# Fitting a Minibinder to a Nuclease Surface

A leucine flanked by two tyrosines marked the binding site, where a strand of the target gave way to a loop. The target was a Phage-Barnase-EndoU-ColicinE5/D-RelE like nuclease 4 domain-containing protein, and the binder was a helical miniprotein of 64 residues.

Target sequence: MENMENFEVYRNPNYSEKMKLQRFFTQLQIAASFFKEHFVGKIMYYETEIESVELHFSPTNFMHLCGVDYQKGAGSFFDDCLNKHVIIDELKIKKDGTTMQKLQVLGSIEELLGEHVHLTGSGRYLYLEFDYALRTRKQILALTLKETSRKIVPQSLLDLKRKTVFPKGQKVISIYSKHLQTSELFYYLKD

Starting binder: QKKIYSADDVDKYTDTEILELLQQIIAKGDKKQFKKALKNKKFRKFMKDNLFDNEIARIYRHLL

Computed backbone of the complex, before any changes:
Amino acid sequence: MENMENFEVYRNPNYSEKMKLQRFFTQLQIAASFFKEHFVGKIMYYETEIESVELHFSPTNFMHLCGVDYQKGAGSFFDDCLNKHVIIDELKIKKDGTTMQKLQVLGSIEELLGEHVHLTGSGRYLYLEFDYALRTRKQILALTLKETSRKIVPQSLLDLKRKTVFPKGQKVISIYSKHLQTSELFYYLKD
Amino acid sequence: QKKIYSADDVDKYTDTEILELLQQIIAKGDKKQFKKALKNKKFRKFMKDNLFDNEIARIYRHLL
């Protein structure tokens, strides 16, 4: 389906890059498990004093957030990360060089469920346009979001590394999930 | 986004305004403004301090 975009966005890693990718396999397992536990099968609500965003995360979003293309497909990537069965020769990385930066910030992804999250509306960072963004109060990471016809979905994971210029937005005062099958609510941050 | 930023005024800008200038330059593909901005020491320092090497490289490939 997106073969043309793959050829223009991704490339094969060289030997050194493959060695670096392998060092991230444990972190990928941890991050995939984190998303499976807290985001998959649920709607995540992030609320400020003035607005609310409902984030829809699927297992197939994980591959893109990691900045890789996996020849077995996005769902298989998520499963192989969970089981620590990632096949290095099936991985391609971003031509723009962002893959390693995305992988490094995955270790801090749980900050997005903490007390120090901010939400901003539409904006831009260099070549990236987004409809919303979640970021940490300390500039560790941001998750940009895109609004589709009916859903707000993850777009890109950014390593902020003390960038003073990324939009801060409004403080998130409530974070909770709604389980898609049971409708059960679980609060990570309650106002 | 409404305000028009100029490479001539970089010495007066905050880091946020320098980013806005850079993003306007990127959006328009304005190589002239980019080359003018690169002559300014504060702009070069902004890029070094606030962008990753790969981001800088992409901008250079695009605008130089």
């Amino acid at each position: 389906m997106e073969n043309m975009e793959n050829f223009e966005v991704y490339r094969n890693p060289n030997y050194s890059e493959k060695m670096k990718l392998q060092r991230f396999f444990t972190q990928l397992q941890i991050a995939a498990s984190f998303f499976k536990e807290h985001f998959v099968g649920k709607i995540m609500y992030y609320e400020t004093e003035i607005e609310s965003v409902e984030l829809h995360f699927s297992p197939t979003n994980f591959m893109h957030l990691c900045g890789v293309d996996y020849q077995k497909g996005a769902g298989s990537f998520f499963d192989d990360c969970l089981n620590k069965h990632v096949i290095i020769d099936e991985l391609k990385i971003k031509k723009d060089g962002t893959t390693m930066q995305k992988l490094q910030v995955l270790g801090s992804i749980e900050e997005l469920l903490g007390e120090h999250v901010h939400l901003t509306g539409s904006g831009r960072y260099l070549y990236l346009e987004f409809d919303y963004a979640l970021r940490t109060r300390k500039q560790i990471l941001a998750l940009t979001l895109k609004e589709t016809s009916r859903k707000i979905v993850p777009q890109s994971l950014l390593d902020l590394k003390r960038k003073t210029v990324f939009p801060k937005g409004q403080k998130v005062i409530s974070i909770y999930s709604k389980h898609l099958q049971t409708s059960e609510l679980f609060y990570y941050l309650k106002d | 986004q409404k305000k028009i930023y100029s490479a001539d005024d970089v010495d007066k800008y905050t880091d946020t305004e320098i980013l806005e200038l850079l993003q306007q330059i990127i959006a328009k593909g304005d190589k002239k403004q980019f080359k003018k901005a690169l002559k300014n020491k504060k702009f070069r320092k902004f890029m070094k301090d606030n962008l990753f090497d790969n981001e800088i490289a992409r901008i250079y490939r695009h605008l130089l």

All structures and binding effects were computed, so they are plausible estimates rather than measurements. Each mutant was made from and compared with the reference, the best design up to that point, which was initially the starting binder.

## Hydrophobic contacts from helices 1 and 4

The mutation I26Y replaced an isoleucine in binder helix 1 that rested against target L126 and Y127. The predicted affinity trailed that of the reference by a wide margin. No reliable pose emerged, which suggested that the space beside the target loop could not accommodate an aromatic ring.

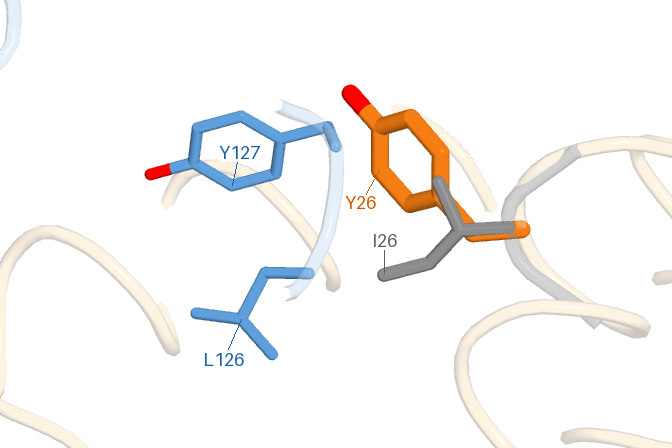
Binder mutation I26Y beside target L126 and Y127, with the old side chain gray, the new one orange and target residues blue. Each close-up shows one of several predicted models, with close polar atoms joined by dashes; the text follows the consensus of the predictions, so the two can differ.

In binder helix 4, I59V shortened a side chain that touched target Y127. According to the model, this probably left recognition of the target intact. Valine still reached Y127, so the missing methyl group seemed dispensable. Elsewhere, binder N50 gained hydrogen bonds to target T164. The reference kept I59.

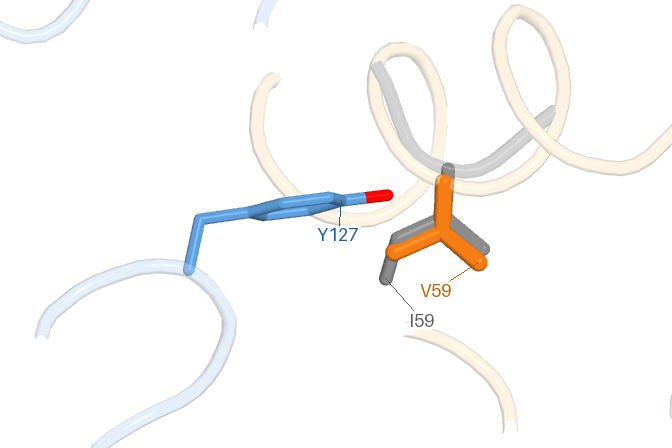
Binder mutation I59V beside target Y127.

L19I moved the branch point of a helix 1 side chain that lay against target V165. The mutant was expected to roughly equal the reference in binding. Isoleucine preserved the contact, which apparently tolerated either shape, and L19 stayed.

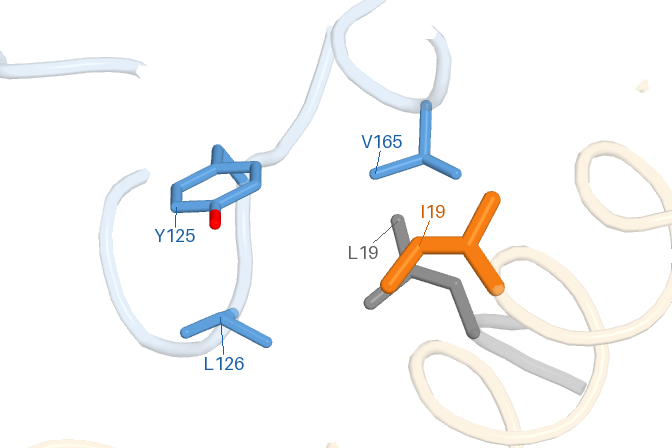
Binder mutation L19I with target Y125, L126 and V165.

I26V trimmed the binder isoleucine that met target L126 and Y127. When assessed for binding, the mutant was computed to bind less strongly than the reference. It could not be placed on the target with confidence. Valine may have been too short to fill the space against the loop, and the mutation was dropped.

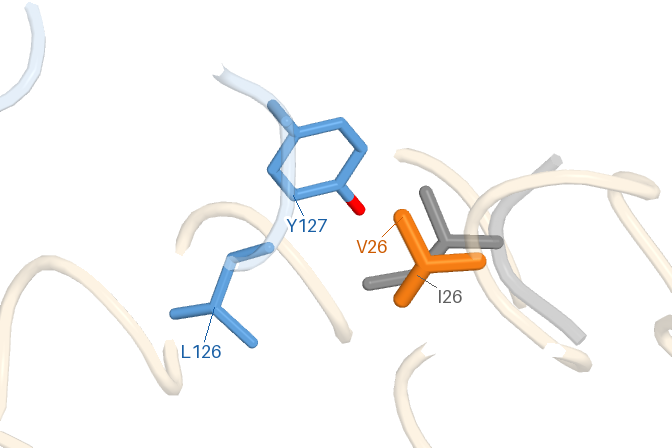
Binder mutation I26V beside target L126 and Y127.

## Amides facing the target backbone

N50Q lengthened an asparagine in binder helix 3 that only grazed target Y125, K163 and T164. Here the prediction was that the mutant bound the target better. Glutamine formed hydrogen bonds to the backbone and side chain of target T164, while binder E55 gained a hydrogen bond to target Y125. The extra methylene probably brought the amide within easier reach of its partners. This mutant became the reference.

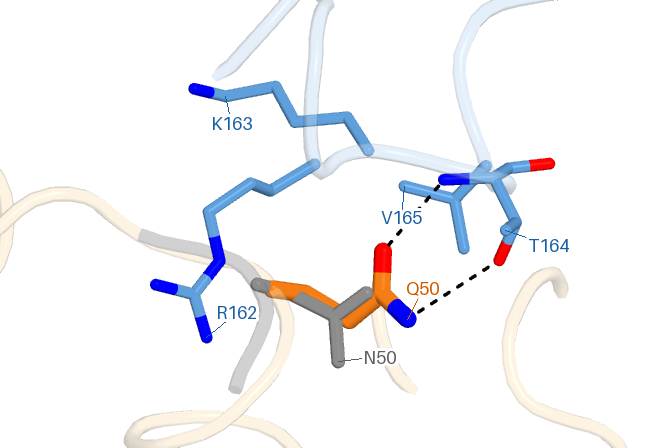
Binder mutation N50Q with target R162, K163, T164 and V165.

Q23N shortened a helix 1 glutamine that lay along target R124, Y125 and L126 and hydrogen-bonded to the backbone of R124 and L126. It yielded a binder predicted to grip the target more firmly than the reference. Asparagine kept the backbone bonds but packed only against R124, and binder L19 gained contact with target Y125. A shorter amide may have made the same bonds at a smaller cost in flexibility. Q23N was carried forward with N50Q.

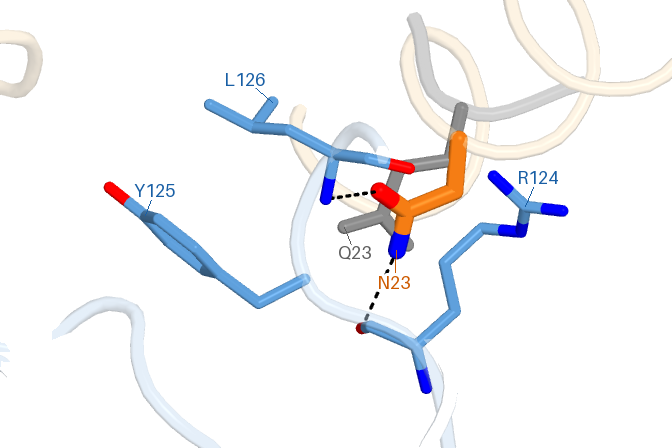
Binder mutation Q23N with target R124, Y125 and L126.

## Charged side chains of helix 4

R58Q removed the charge of a binder arginine that leaned on target Y127. The computed affinity about equalled that of the reference. Glutamine also lay against the ring, and binder E55 picked up contact with target Y125. The positive charge thus appeared unnecessary, although the reference kept R58.

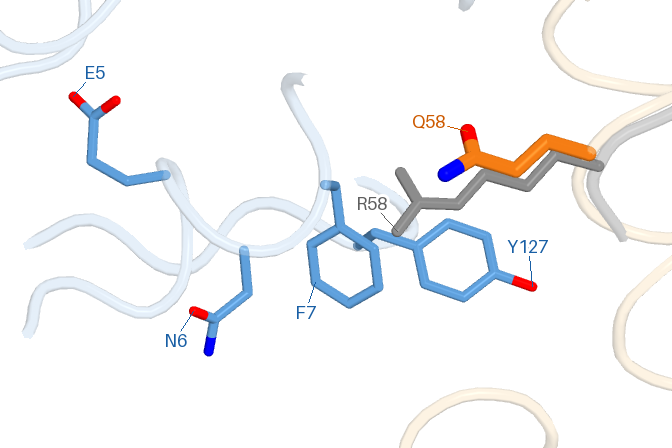
Binder mutation R58Q with target E5, N6, F7 and Y127.

E55N put a shorter, neutral residue in place of a binder glutamate that touched target L126. In the model, recognition of the target was probably unchanged. Asparagine maintained that contact, while the backbone of binder Q50 gained a hydrogen bond to target T164 and binder F46 lost contact with target V165. These shifts may have offset each other, and E55 was retained.

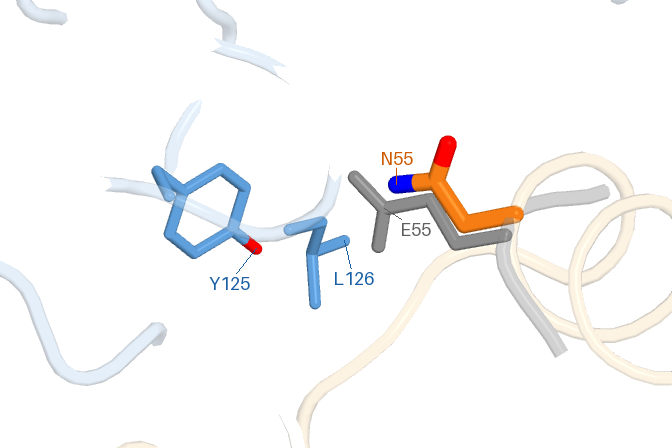
Binder mutation E55N beside target Y125 and L126.

## Helix 3 and the adjoining loop

L51E introduced a charge into the binder loop, where leucine had packed against target L126. The mutant was expected to fall far short of the reference in binding. Glutamate left L126 for a salt bridge with target K161. Binder F52 shifted from target Q101 and D159 to Y125 and L126, and binder N54 lost its hydrogen bond to the backbone of target D96, which binder R58 now touched. The new ion pair apparently could not repay the lost hydrophobic contact and the rearrangement, so L51 stayed.

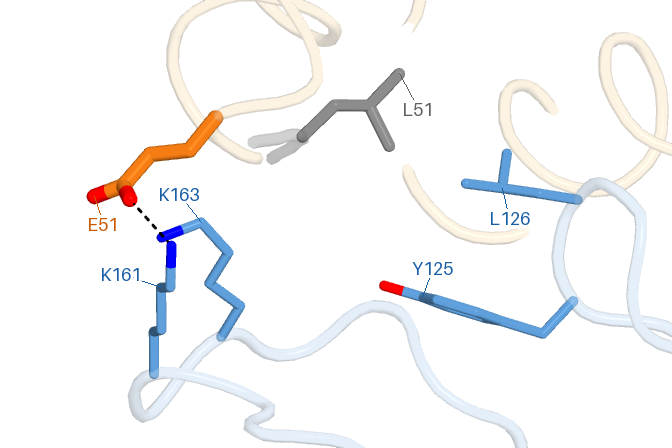
Binder mutation L51E with target Y125, L126, K161 and K163.

F46V removed a ring in binder helix 3 that rested on target V165. This mutant was computed to bind less strongly than the reference and was set aside. Valine made no consistent contact with the target, probably for lack of reach. New packing of binder A27 against target R124, and of binder Q50 against target T164, did not make up the difference.

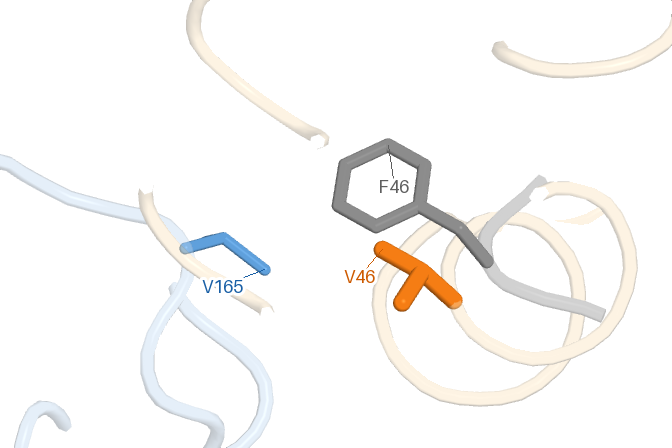
Binder mutation F46V beside target V165.

F52L replaced a binder loop phenylalanine that touched target Q101, D159 and K161. The upshot was that predicted binding stayed about the same. Leucine touched only K161, and binder E55 gained contact with target Y125. The ring seemed to contribute little in these polar surroundings. The reference was unchanged.

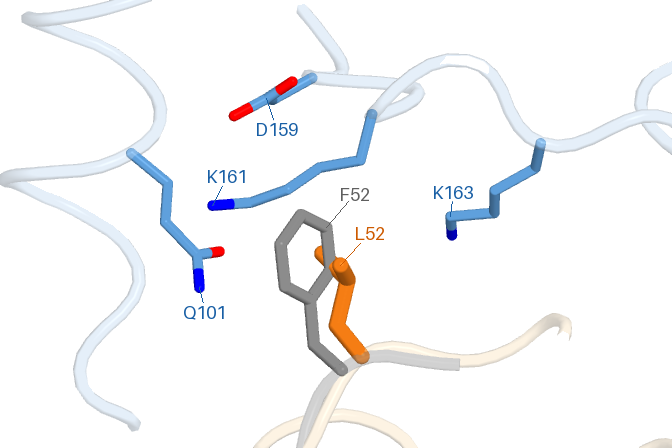
Binder mutation F52L with target Q101, D159, K161 and K163.

F52D exchanged the same ring, beside target Q101, D159 and K161, for a short acid. The resulting binder was predicted to hold the target more firmly than the reference. Aspartate gave up those contacts and formed a salt bridge with target K163. Binder E55 again met target Y125, but it had done so in F52L without benefit, which made charge pairing the likelier cause. F52D joined N50Q and Q23N in the reference.

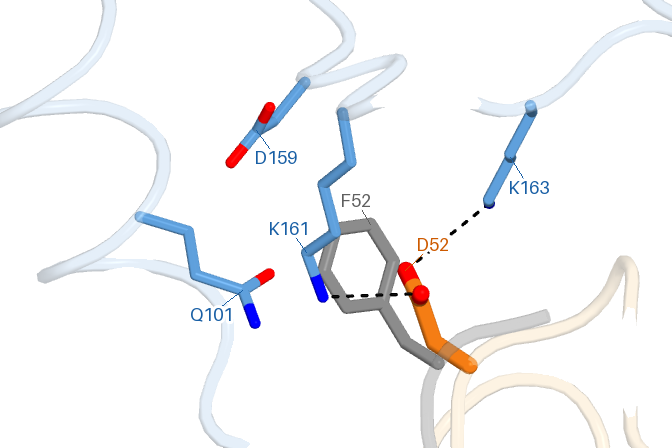
Binder mutation F52D with target Q101, D159, K161 and K163.

## Around target Y127 and V165

I26E placed an acid where the binder isoleucine contacted target L126 and Y127. Its modelled affinity fell far below that of the reference, and no dependable pose was found. Although target R124 was nearby, a carboxylate probably suited this nonpolar patch poorly. Together with the tyrosine and valine mutants, this suggested that both size and hydrophobicity mattered, and I26 remained.

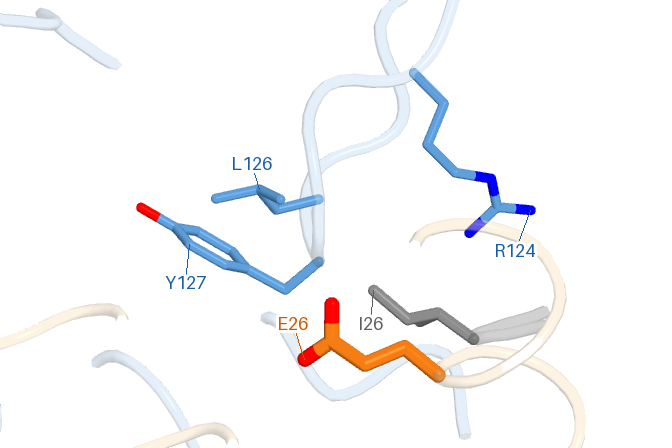
Binder mutation I26E with target R124, L126 and Y127.

R58W substituted tryptophan for the helix 4 arginine lying against target Y127. According to the model, it probably impaired recognition severely. Tryptophan touched Y127, and the backbone of binder Q50 gained a hydrogen bond to target K163. However, binder I59 and H62 lost their contacts with Y127, including the hydrogen bond from H62. Unlike slender glutamine, the indole seemed to crowd its neighbours off the tyrosine. The mutation was discarded.

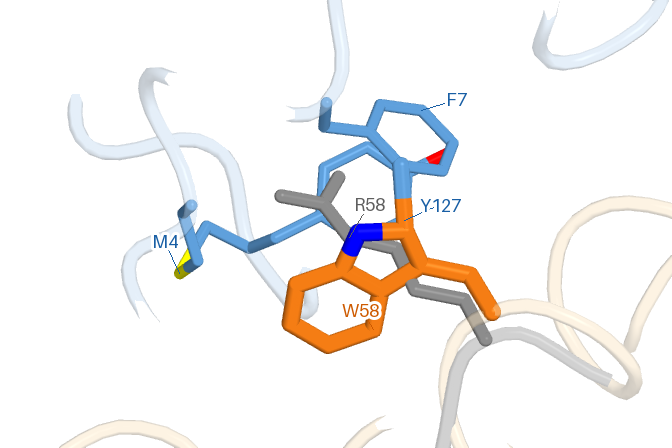
Binder mutation R58W with target M4, F7 and Y127.

F46I put isoleucine in place of the helix 3 ring that met target V165. The mutant was expected to bind far more weakly than the reference and was not kept. Its position on the target was uncertain. Like valine, isoleucine branches near the backbone and may have been a poor substitute for a long, flat ring, but the contacts did not explain why its penalty was larger.

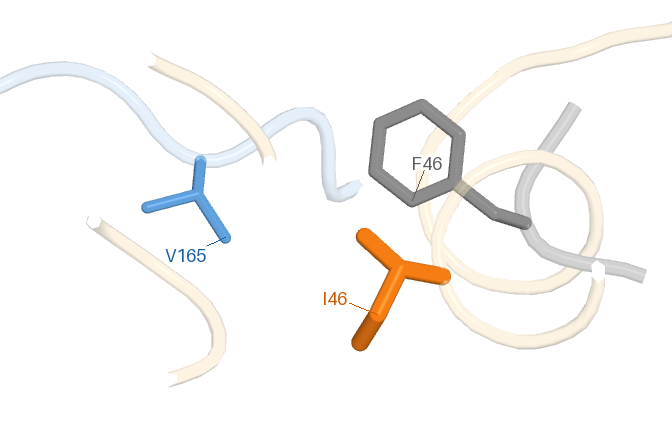
Binder mutation F46I beside target V165.

## The whole interface

The best design combined Q23N, N50Q and F52D. It was predicted to bind far better than the starting binder, and its interface was modelled with confidence.

Final binder: QKKIYSADDVDKYTDTEILELLNQIIAKGDKKQFKKALKNKKFRKFMKDQLDDNEIARIYRHLL

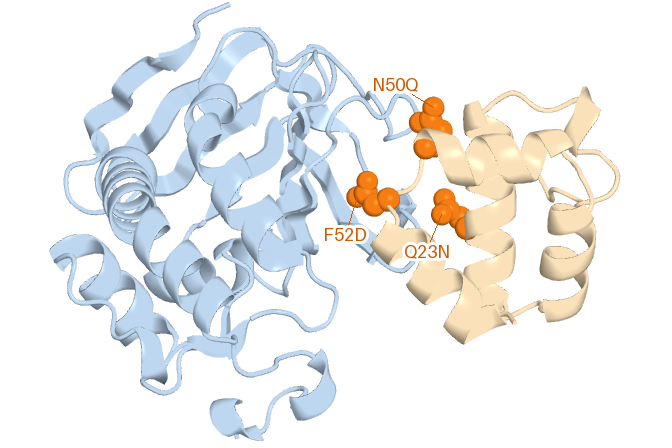
The final complex, with the target pale blue, the binder pale orange and the side chains that differ from the start as orange spheres.

The predictions favored a binder that fitted nonpolar side chains closely around target L126, Y127 and V165, especially isoleucine at binder position 26, leucine at 51 and phenylalanine at 46. Around these, they favored a short amide at 23 for the backbone of target R124 and L126, a longer amide at 50 for target T164, and aspartate at 52 for target K163. Binder positions 19 and 59 accepted similar aliphatic residues, and 55 and 58 accepted neutral amides.

The changes to avoid in the binder, by the same predictions, were acids at 26 or 51, a larger or smaller residue at 26, β-branched residues at 46, and bulk at 58 that separated I59 and H62 from target Y127.